# Nanobody mutations at the surface of a Pseudomonadota DUF493 protein

The target is a DUF493 domain-containing protein from Pseudomonadota, or possibly one domain of it. The binding site spans a C-terminal strand, a neighboring helix and nearby loops, and the binder is a nanobody (VHH).

Target sequence: MVGPPSPLSFPTDYPVKVVGRPEDGFRARVHSIVLRHAPALDAERVTERPSANGKYVSISYVLVAESRAQIEALIAELQACDGVMMLL

Starting nanobody sequence: EVQLVESGGGLVQAGGFLRLSCELRGSTFGLYNFAWFRQAPGKEREFVAGMSRNGESIEFVKGRFTISRDNAKSTVYLQMSSLKPEDTAIYFCARNQGRVLTAIRIAYTYWGRGTQVTVSS

The predicted pose of the binder on its target:
């Protein structure tokens, strides 16, 4: 039986981690995208860790997701964002 | 018709090994990123491992589970070692065409039916 994924119960905390190179305005681009989809995001819910050699950065967001459509749109835009290497 | 066909699940003792296979039928394998997710009863489906069409991988079960792909056989594998009762779940194969590899469940648009893995203590 191919079951659908378990439905998310909204609103819910939704963690997203974005890994990429911290060049050419990468941080600002990612932050702008996340804020457009989650404008109530609190700065305390954003953390950043560089890679050991400084070539990559991991930006972690814990946003409040209001709908499945919101998260789908966010992920699609992040996947198209220049400089993004992985979404976790 | 397009199908993702998982196999290789079963009952295994703790500390044991399994290799799961996911074959893509009816479509061009090289176009896709693939991932394994698992779902224990009453829990959300969670990411286990993924591999992009470019060969990049994400593996959440560090040191125990390894993902690989064989383009000639149109198959993605999950090699599971040192299995624990907490690994008991239905394991699902999924694919997408996103530019970057992701662990995010919503990004995966096509899913197999799953294969049961049961690890006894």
């Amino acid at each position: 039986m191919v079951g659908p994924p378990s439905p998310l119960s909204f609103p819910t905390d939704y963690p997203v981690k974005v890994v990429g190179r911290p060049e050419d305005g990468f941080r600002a681009r990612v932050h702008s995208i996340v804020l457009r989809h989650a404008p109530a995001l609190d700065a305390e819910r954003v953390t950043e860790r560089p890679s050991a050699n400084g070539k990559y950065v991991s930006i972690s967001y814990v946003l409040v997701a209001e709908s499945r459509a919101q998260i789908e749109a966010l992920i699609a835009e992040l996947q198209a964002c220049d400089g993004v290497m992985m979404l976790l | 018709e397009v199908q993702l066909v998982e196999s290789g699940g079963g009952l295994v003792q703790a500390g044991g090994f399994l290799r799961l296979s996911c074959e893509l039928r009816g479509s061009t394998f090289g176009l896709y990123n693939f991932a394994w997710f698992r779902q224990a009863p009453g829990k959300e489906r969670e990411f286990v491992a993924g591999m992009s069409r470019n060969g990049e991988s994400i593996e959440f079960v560090k040191g125990r589970f390894t993902i690989s792909r064989d383009n000639a056989k149109s198959t993605v594998y999950l090699q599971m070692s040192s299995l624990k009762p907490e690994d008991t779940a239905i394991y699902f194969c999924a694919r997408n065409q996103g530019r970057v590899l992701t662990a995010i469940r919503i990004a995966y648009t096509y899913w197999g039916r799953g294969t049961q893995v049961t690890v006894s203590s």

All structures and outcomes here are computed predictions of the interface, not measurements. Residues are numbered sequentially along each chain, without an antibody numbering scheme.

The starting nanobody relies mainly on CDR3. Its L101 and A103 form backbone hydrogen bonds with target L87, as in a β-sheet, while R99 reaches the target backbone at Q79, C81 and V84. Further along, binder I104 and I106 lie against the helix that runs through target R68 and I75. Each candidate is built on and compared with the template, meaning the best design so far. All mutations are in the binder.

## 1. I106L

I106L, in CDR3, is predicted to be tolerated, with no clear change. The original isoleucine packs against target R68, I71 and E72. Leucine keeps the first two and exchanges E72 for L8. The two side chains match in size and hydrophobicity, so moving the branch point probably just redistributes the packing. The starting design remains the template.

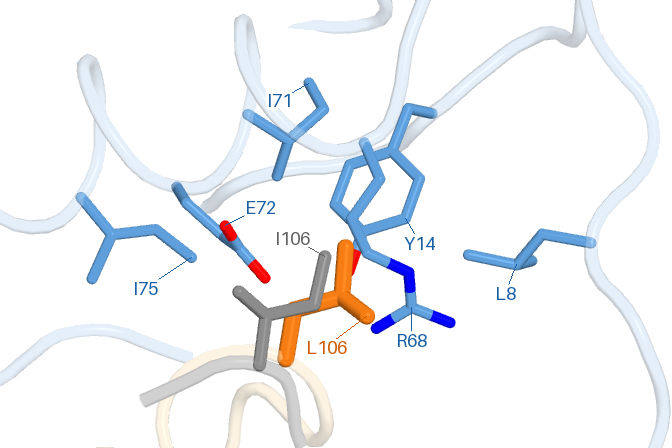
I106L near target L8, R68, I71 and E72, with the old side chain in gray, the new one in orange and target residues in blue. Dashes in these pictures mark polar contacts in a single prediction; the discussion ignores those that don't recur across predictions.

## 2. S57A/I106L

Predicted binding is essentially unchanged with S57A/I106L. Neither serine nor alanine at CDR2 position 57 makes a steady contact. L106 again gives up target E72, this time reaching both L8 and Y14, and framework F60 gains a contact with target L88. The extra packing brings no net benefit, and neither mutation is kept.

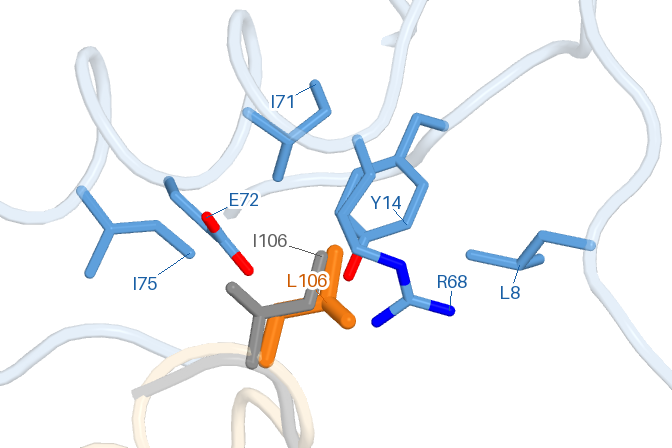
The I106L mutation among target L8, Y14, R68, I71 and E72.

## 3. I58R/L101F

I58R/L101F comes out level with the template in the prediction. In CDR2, I58 touches target M86 and L88, whereas arginine retains only M86. F101 preserves the backbone pairing with target L87, which needs no particular side-chain group. Elsewhere, binder N96 gains a hydrogen bond to target Q79, and R99 loses its bond to target V84. Gains and losses may offset each other, and the template stays.

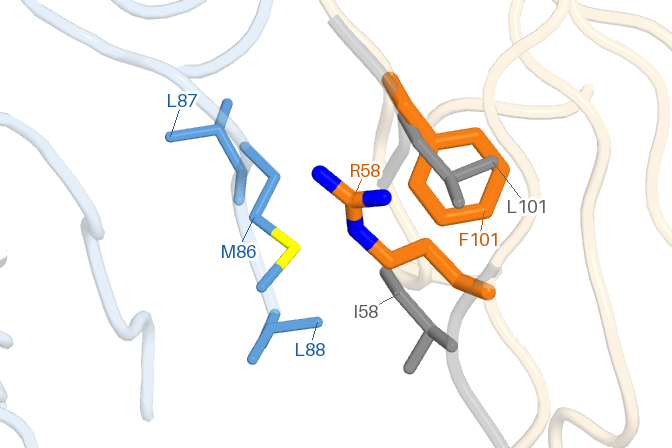
L101F and I58R beside target M86, L87 and L88.

## 4. S57A

On its own, S57A is computed to be neutral. The position has no steady contact with the target before or after, so the serine hydroxyl appears to contribute little here. The mutation is not adopted.

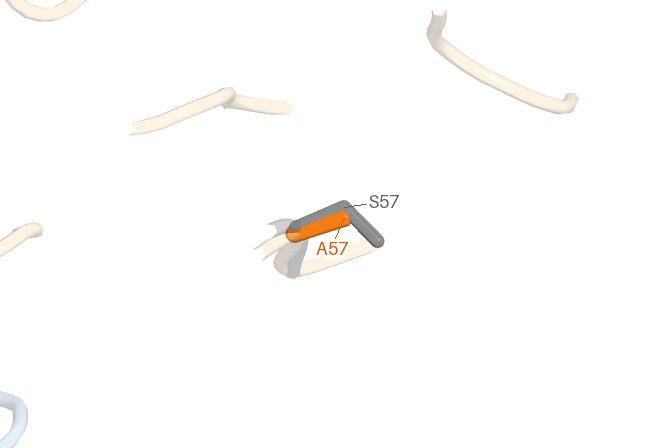
S57A, with no target residue close enough to be drawn.

## 5. I106N

I106N is predicted to be damaging. The candidate has no reliable pose, so its contacts cannot be compared with those of isoleucine at target R68, I71 and E72. Asparagine is close to leucine in size but polar. Since leucine is tolerated, the likely requirement is a nonpolar surface against I71 and the aliphatic stems of its charged neighbors. I106 is retained.

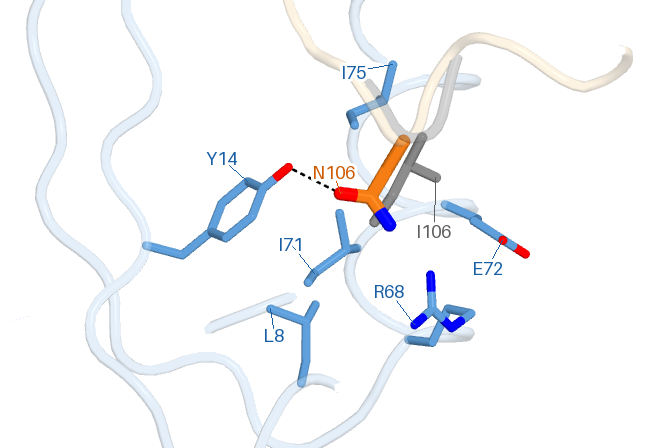
I106N with target L8, Y14, R68, I71, E72 and I75.

## 6. S57D

S57D leaves predicted binding about where it was. Serine has no steady contact, and aspartate only grazes target M86. A position this peripheral seems able to carry a negative charge without cost or benefit. The template is unchanged.

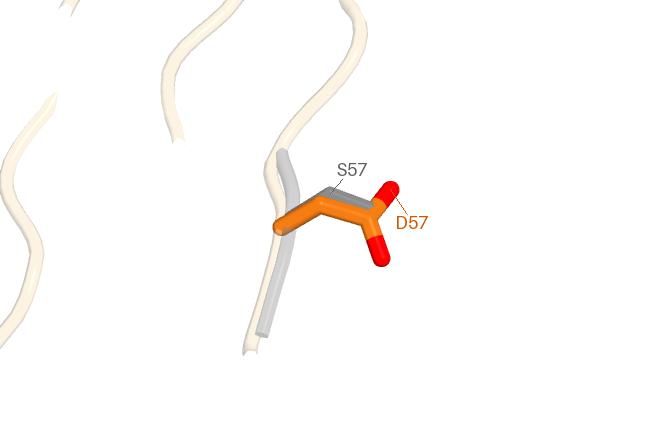
S57D, shown without target residues because none lies near enough.

## 7. T102Y

With T102Y, predicted binding is much weaker. The CDR3 threonine packs against target L87 and hydrogen-bonds to its backbone, while the tyrosine candidate cannot be placed with confidence. Position 102 lies between the two residues that pair with the target strand, so a large ring could plausibly crowd that pairing. T102 stays.

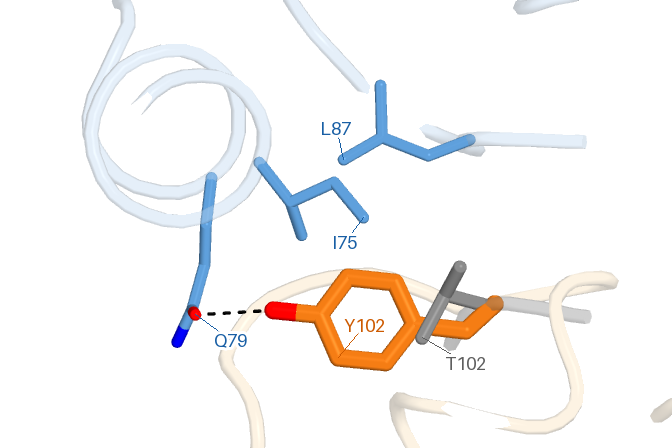
T102Y near target I75, Q79 and L87.

## 8. Y108L

Y108L comes out ahead in the prediction. Neither side chain at this CDR3 position contacts the target steadily, but the pose shifts. Binder L101 adds backbone pairing with target M85, framework F47 meets target L88, and I58 moves from target L88 to Y56. Two hydrogen bonds are lost, from binder V100 to target Q79 and from T102 to the target L87 backbone.

The benefit appears indirect, perhaps arising because a smaller residue lets CDR3 settle differently along the strand. This candidate becomes the template.

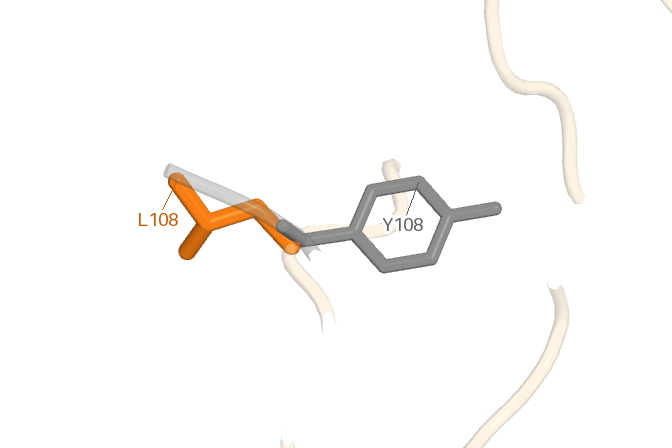
Y108L, with no target residue within drawing distance.

## 9. A103E

A103E is computed to be strongly unfavorable. Alanine pairs through its backbone with target L87, and with glutamate no dependable pose emerges. A carboxylate beside target L87 and L88 would probably lose contact with water without finding a charged partner, a costly exchange within a paired strand. The mutation is discarded.

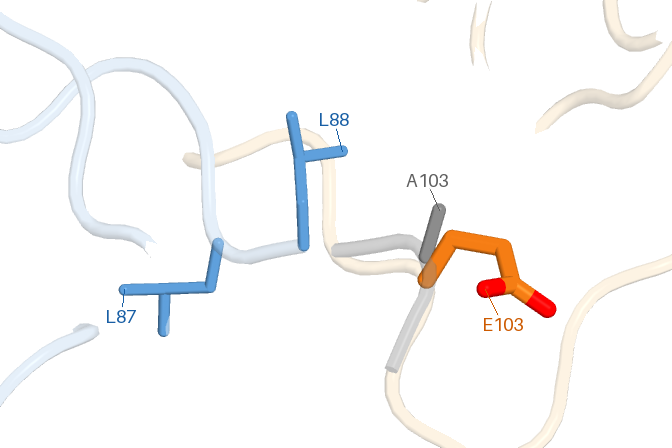
A103E next to target L87 and L88.

## 10. L101F

L101F is predicted to be tolerated, without a clear gain. Phenylalanine keeps leucine's backbone bonds to target M85 and L87 and its packing on M86, and it also reaches L88. Binder I58 picks up target M85, and R105 picks up L8 and Y14. The backbone bonds may matter more here than added side-chain surface. The template keeps L101.

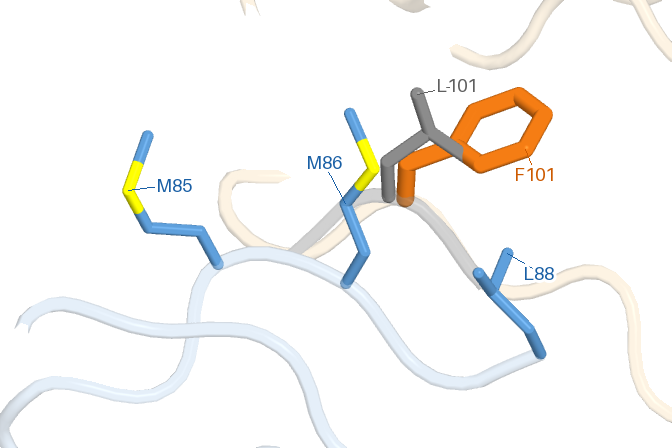
L101F alongside target M85, M86 and L88.

## 11. L101Y/I106L

The L101Y/I106L candidate comes out behind in the prediction. Like phenylalanine, Y101 maintains the strand pairing and adds target L88. L106 still touches target L8, Y14 and I71, but loses isoleucine's packing on R68 and I75 and its backbone hydrogen bond to R68.

Although I106L is neutral on the starting design, it could cost more in the shifted pose. The tyrosine hydroxyl could also be poorly suited to its nonpolar surroundings. The two effects cannot be separated, and neither mutation is carried forward.

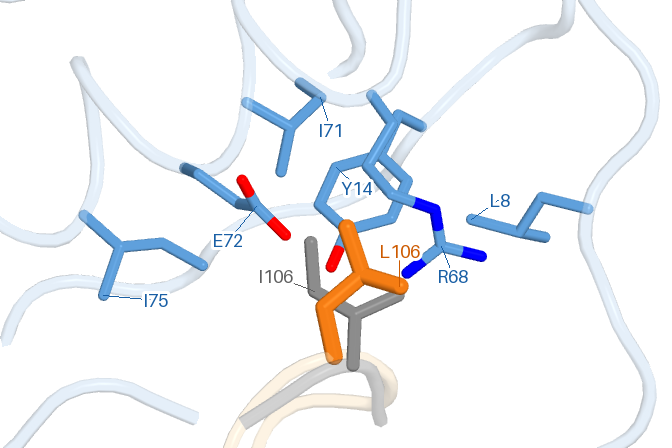
The I106L mutation with target L8, Y14, R68, I71 and I75.

## 12. T102W/I106F

Predicted binding is weaker for T102W/I106F. In the template, T102 hydrogen-bonds to target Q79 and packs on L87, while I106 sits among target L8, Y14, R68, I71 and I75. The candidate's pose is too uncertain to assign new contacts. Crowding at 102 would agree with the T102Y result, but the ring at 106 may also contribute. The template stands.

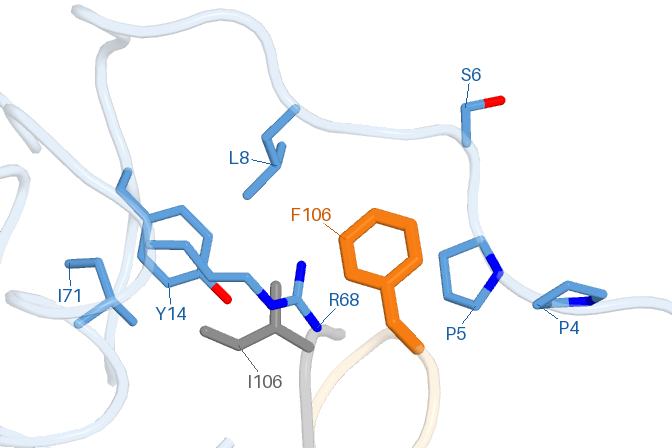
I106F near target L8, Y14, R68 and I71, with the variant laid onto the earlier design's pose.

## 13. I58Y

I58Y makes no appreciable difference in the prediction. Isoleucine packs against target V19, Y56 and M86, and tyrosine extends this to S51 and M85. This CDR2 position seems to have room for a ring, although the broader contact is not rewarded. I58 is retained.

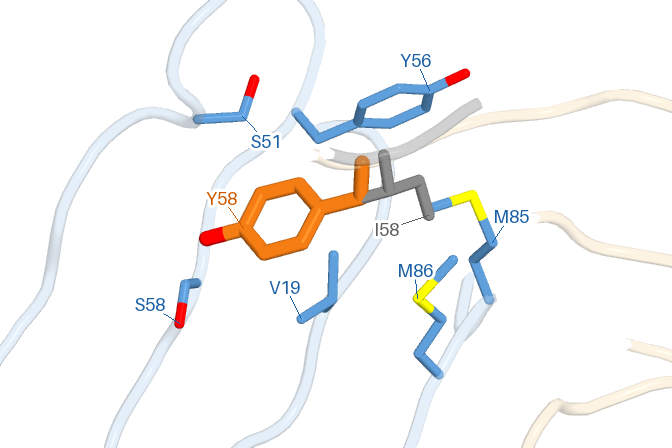
I58Y facing target V19, S51, Y56, M85 and M86.

## 14. A103V

A103V is predicted to be highly advantageous. Valine keeps alanine's backbone pairing with target L87, and the contact changes occur elsewhere. Binder R105 gains backbone pairing with target S6, I106 gains target E72 and I58 gains M85, while I104 loses Y14.

Valine is β-branched and favors an extended backbone, so it may stabilize the CDR3 strand. Unlike glutamate, it also puts no charge beside the target's leucines. These explanations are inferences, since the direct contact is unchanged. The candidate becomes the template.

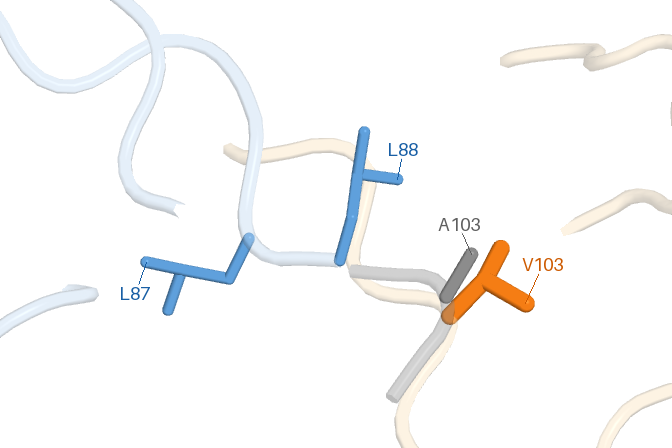
A103V beside target L87 and L88.

## 15. I58V/I106Y

I58V/I106Y is computed to be unfavorable. V58 retains isoleucine's contacts with target V19, Y56, M85 and M86. Y106 gains packing on target L8 and R68, but loses E72 and the backbone hydrogen bond to R68. Binder R105 also loses its pairing with target S6. These changes suggest that the ring displaces this end of CDR3, though a cost from the smaller V58 cannot be excluded. Both mutations are dropped.

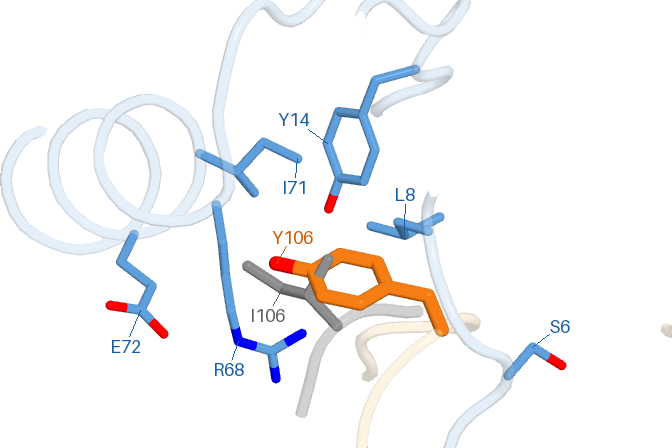
I106Y with target S6, L8, Y14, R68, I71 and E72.

## 16. I104L/R105G

I104L/R105G comes out far behind in the prediction. I104 packs against target I75, L87 and L88, but leucine keeps only I75. Glycine replaces R105's packing on target Y14 and backbone pairing with S6 with a backbone hydrogen bond to Y14. Binder L108 and W111 also lose contacts with the target's N-terminus.

The pair removes a β-branched residue and adds a very flexible one, which may loosen the loop. Neither mutation is tested alone, and the template is kept.

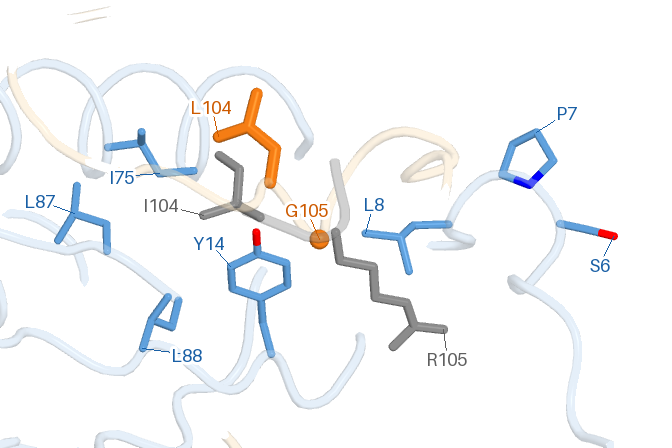
I104L and R105G among target S6, Y14, I75, L87 and L88.

## 17. S57A/I104V

With S57A/I104V, predicted binding is stronger. Position 57 only brushes target Y56, whether serine or alanine. V104 gives up target I75 but keeps L87 and L88, the reverse of leucine in the previous candidate.

Valine preserves β-branching with less bulk and may fit the strand more comfortably. The earlier neutrality of S57A points toward I104V, but that test used another template, so the credit remains shared. Both mutations enter the new template.

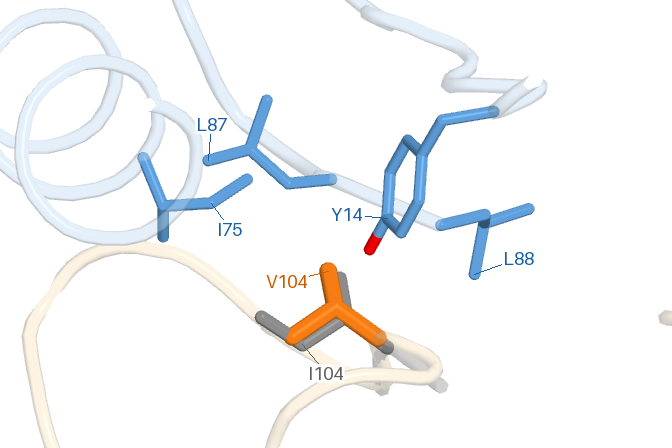
I104V near target Y14, I75, L87 and L88.

## 18. E56W

E56W is computed to be roughly neutral. The CDR2 glutamate forms a salt bridge with target R21, hydrogen-bonds to target Y56 and packs against M85. Tryptophan keeps only the M85 contact. The contacts do not explain why these losses cost so little, although exposed polar interactions often yield little net energy because water competes for them. E56 stays.

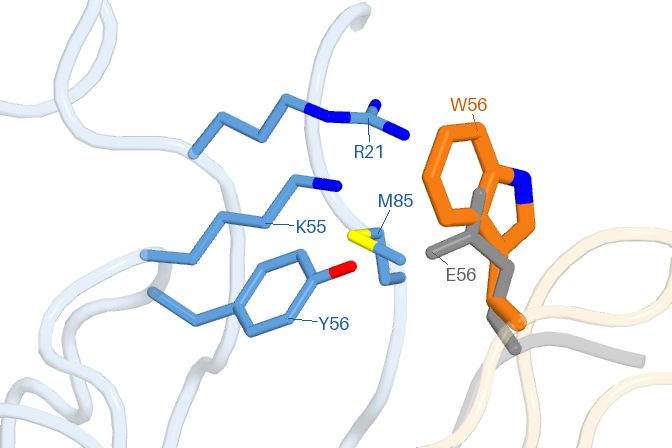
E56W with target R21, K55, Y56 and M85.

## 19. R99L

R99L is predicted to be severely damaging. The CDR3 arginine hydrogen-bonds to the backbone of target Q79 and V84, whereas leucine makes only marginal contact with Q79. The pose shifts, and binder F47 and I58 lose target M86 while V100 loses Q79. New contacts, including a salt bridge from binder E46 to target R49, do not compensate.

Arginine's long, hydrogen-bond-donating side chain probably anchors the loop at the end of the target helix, which leucine cannot do. The mutation is rejected.

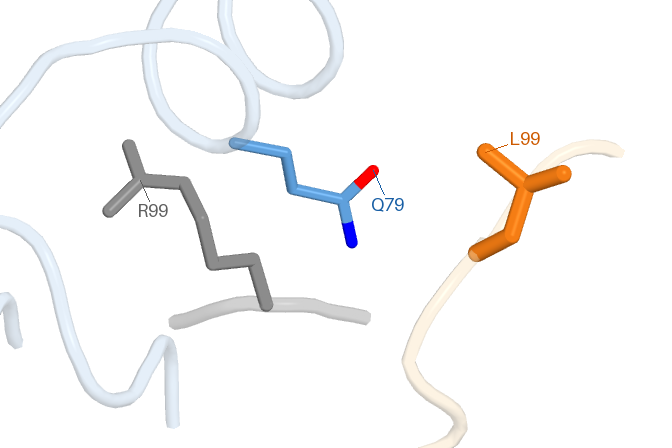
R99L near target Q79, with the old binder laid onto the new pose.

## The resulting design

The best design is the template from candidate 17, carrying S57A/A103V/I104V/Y108L. It comes out far ahead of the starting nanobody in the prediction, and its interface is modelled with confidence.

Final nanobody sequence: EVQLVESGGGLVQAGGFLRLSCELRGSTFGLYNFAWFRQAPGKEREFVAGMSRNGEAIEFVKGRFTISRDNAKSTVYLQMSSLKPEDTAIYFCARNQGRVLTVVRIALTYWGRGTQVTVSS

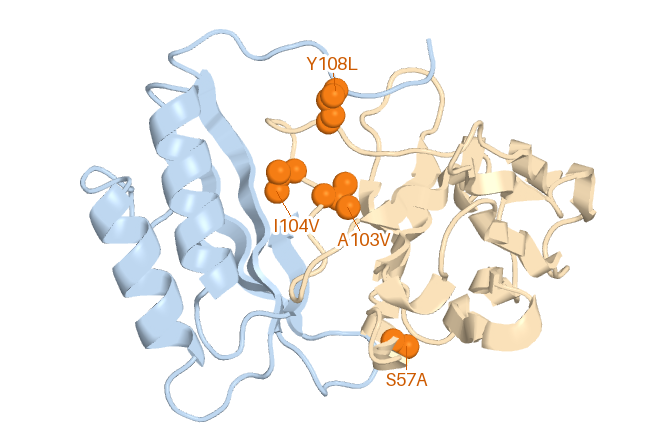
The final complex, with the target in pale blue, the binder in pale orange and side chains that differ from the start as orange spheres.

## What the target favors

The predictions favor an extended CDR3 whose positions 101 and 103 pair with the backbone of target M85 and L87. Position 101 accepts leucine or phenylalanine. Valine is preferred at 103, and valine at 104, introduced together with A57, packs against target L87 and L88. Leucine is favored over tyrosine at 108, apparently through an indirect effect.

On either side of this strand, the predictions favor R99 for hydrogen bonds to the target backbone, the compact T102 beside target Q79, and an aliphatic residue such as I106 against target Y14, I71 and E72. Binder F47, I58 and F60 add nonpolar packing around target V19, M86 and L88. Positions 56 to 58 tolerate varied side chains, with no single mutation there giving a predicted gain.

The changes to avoid are leucine at 99, a bulky ring at 102, negative charge at 103 and asparagine at 106. Rings at 106, L101Y/I106L and I104L/R105G are also suspect, though the evidence comes only from paired mutations. Overall, the predictions favor compact side chains that support the strand pairing over larger ones that merely add contacts.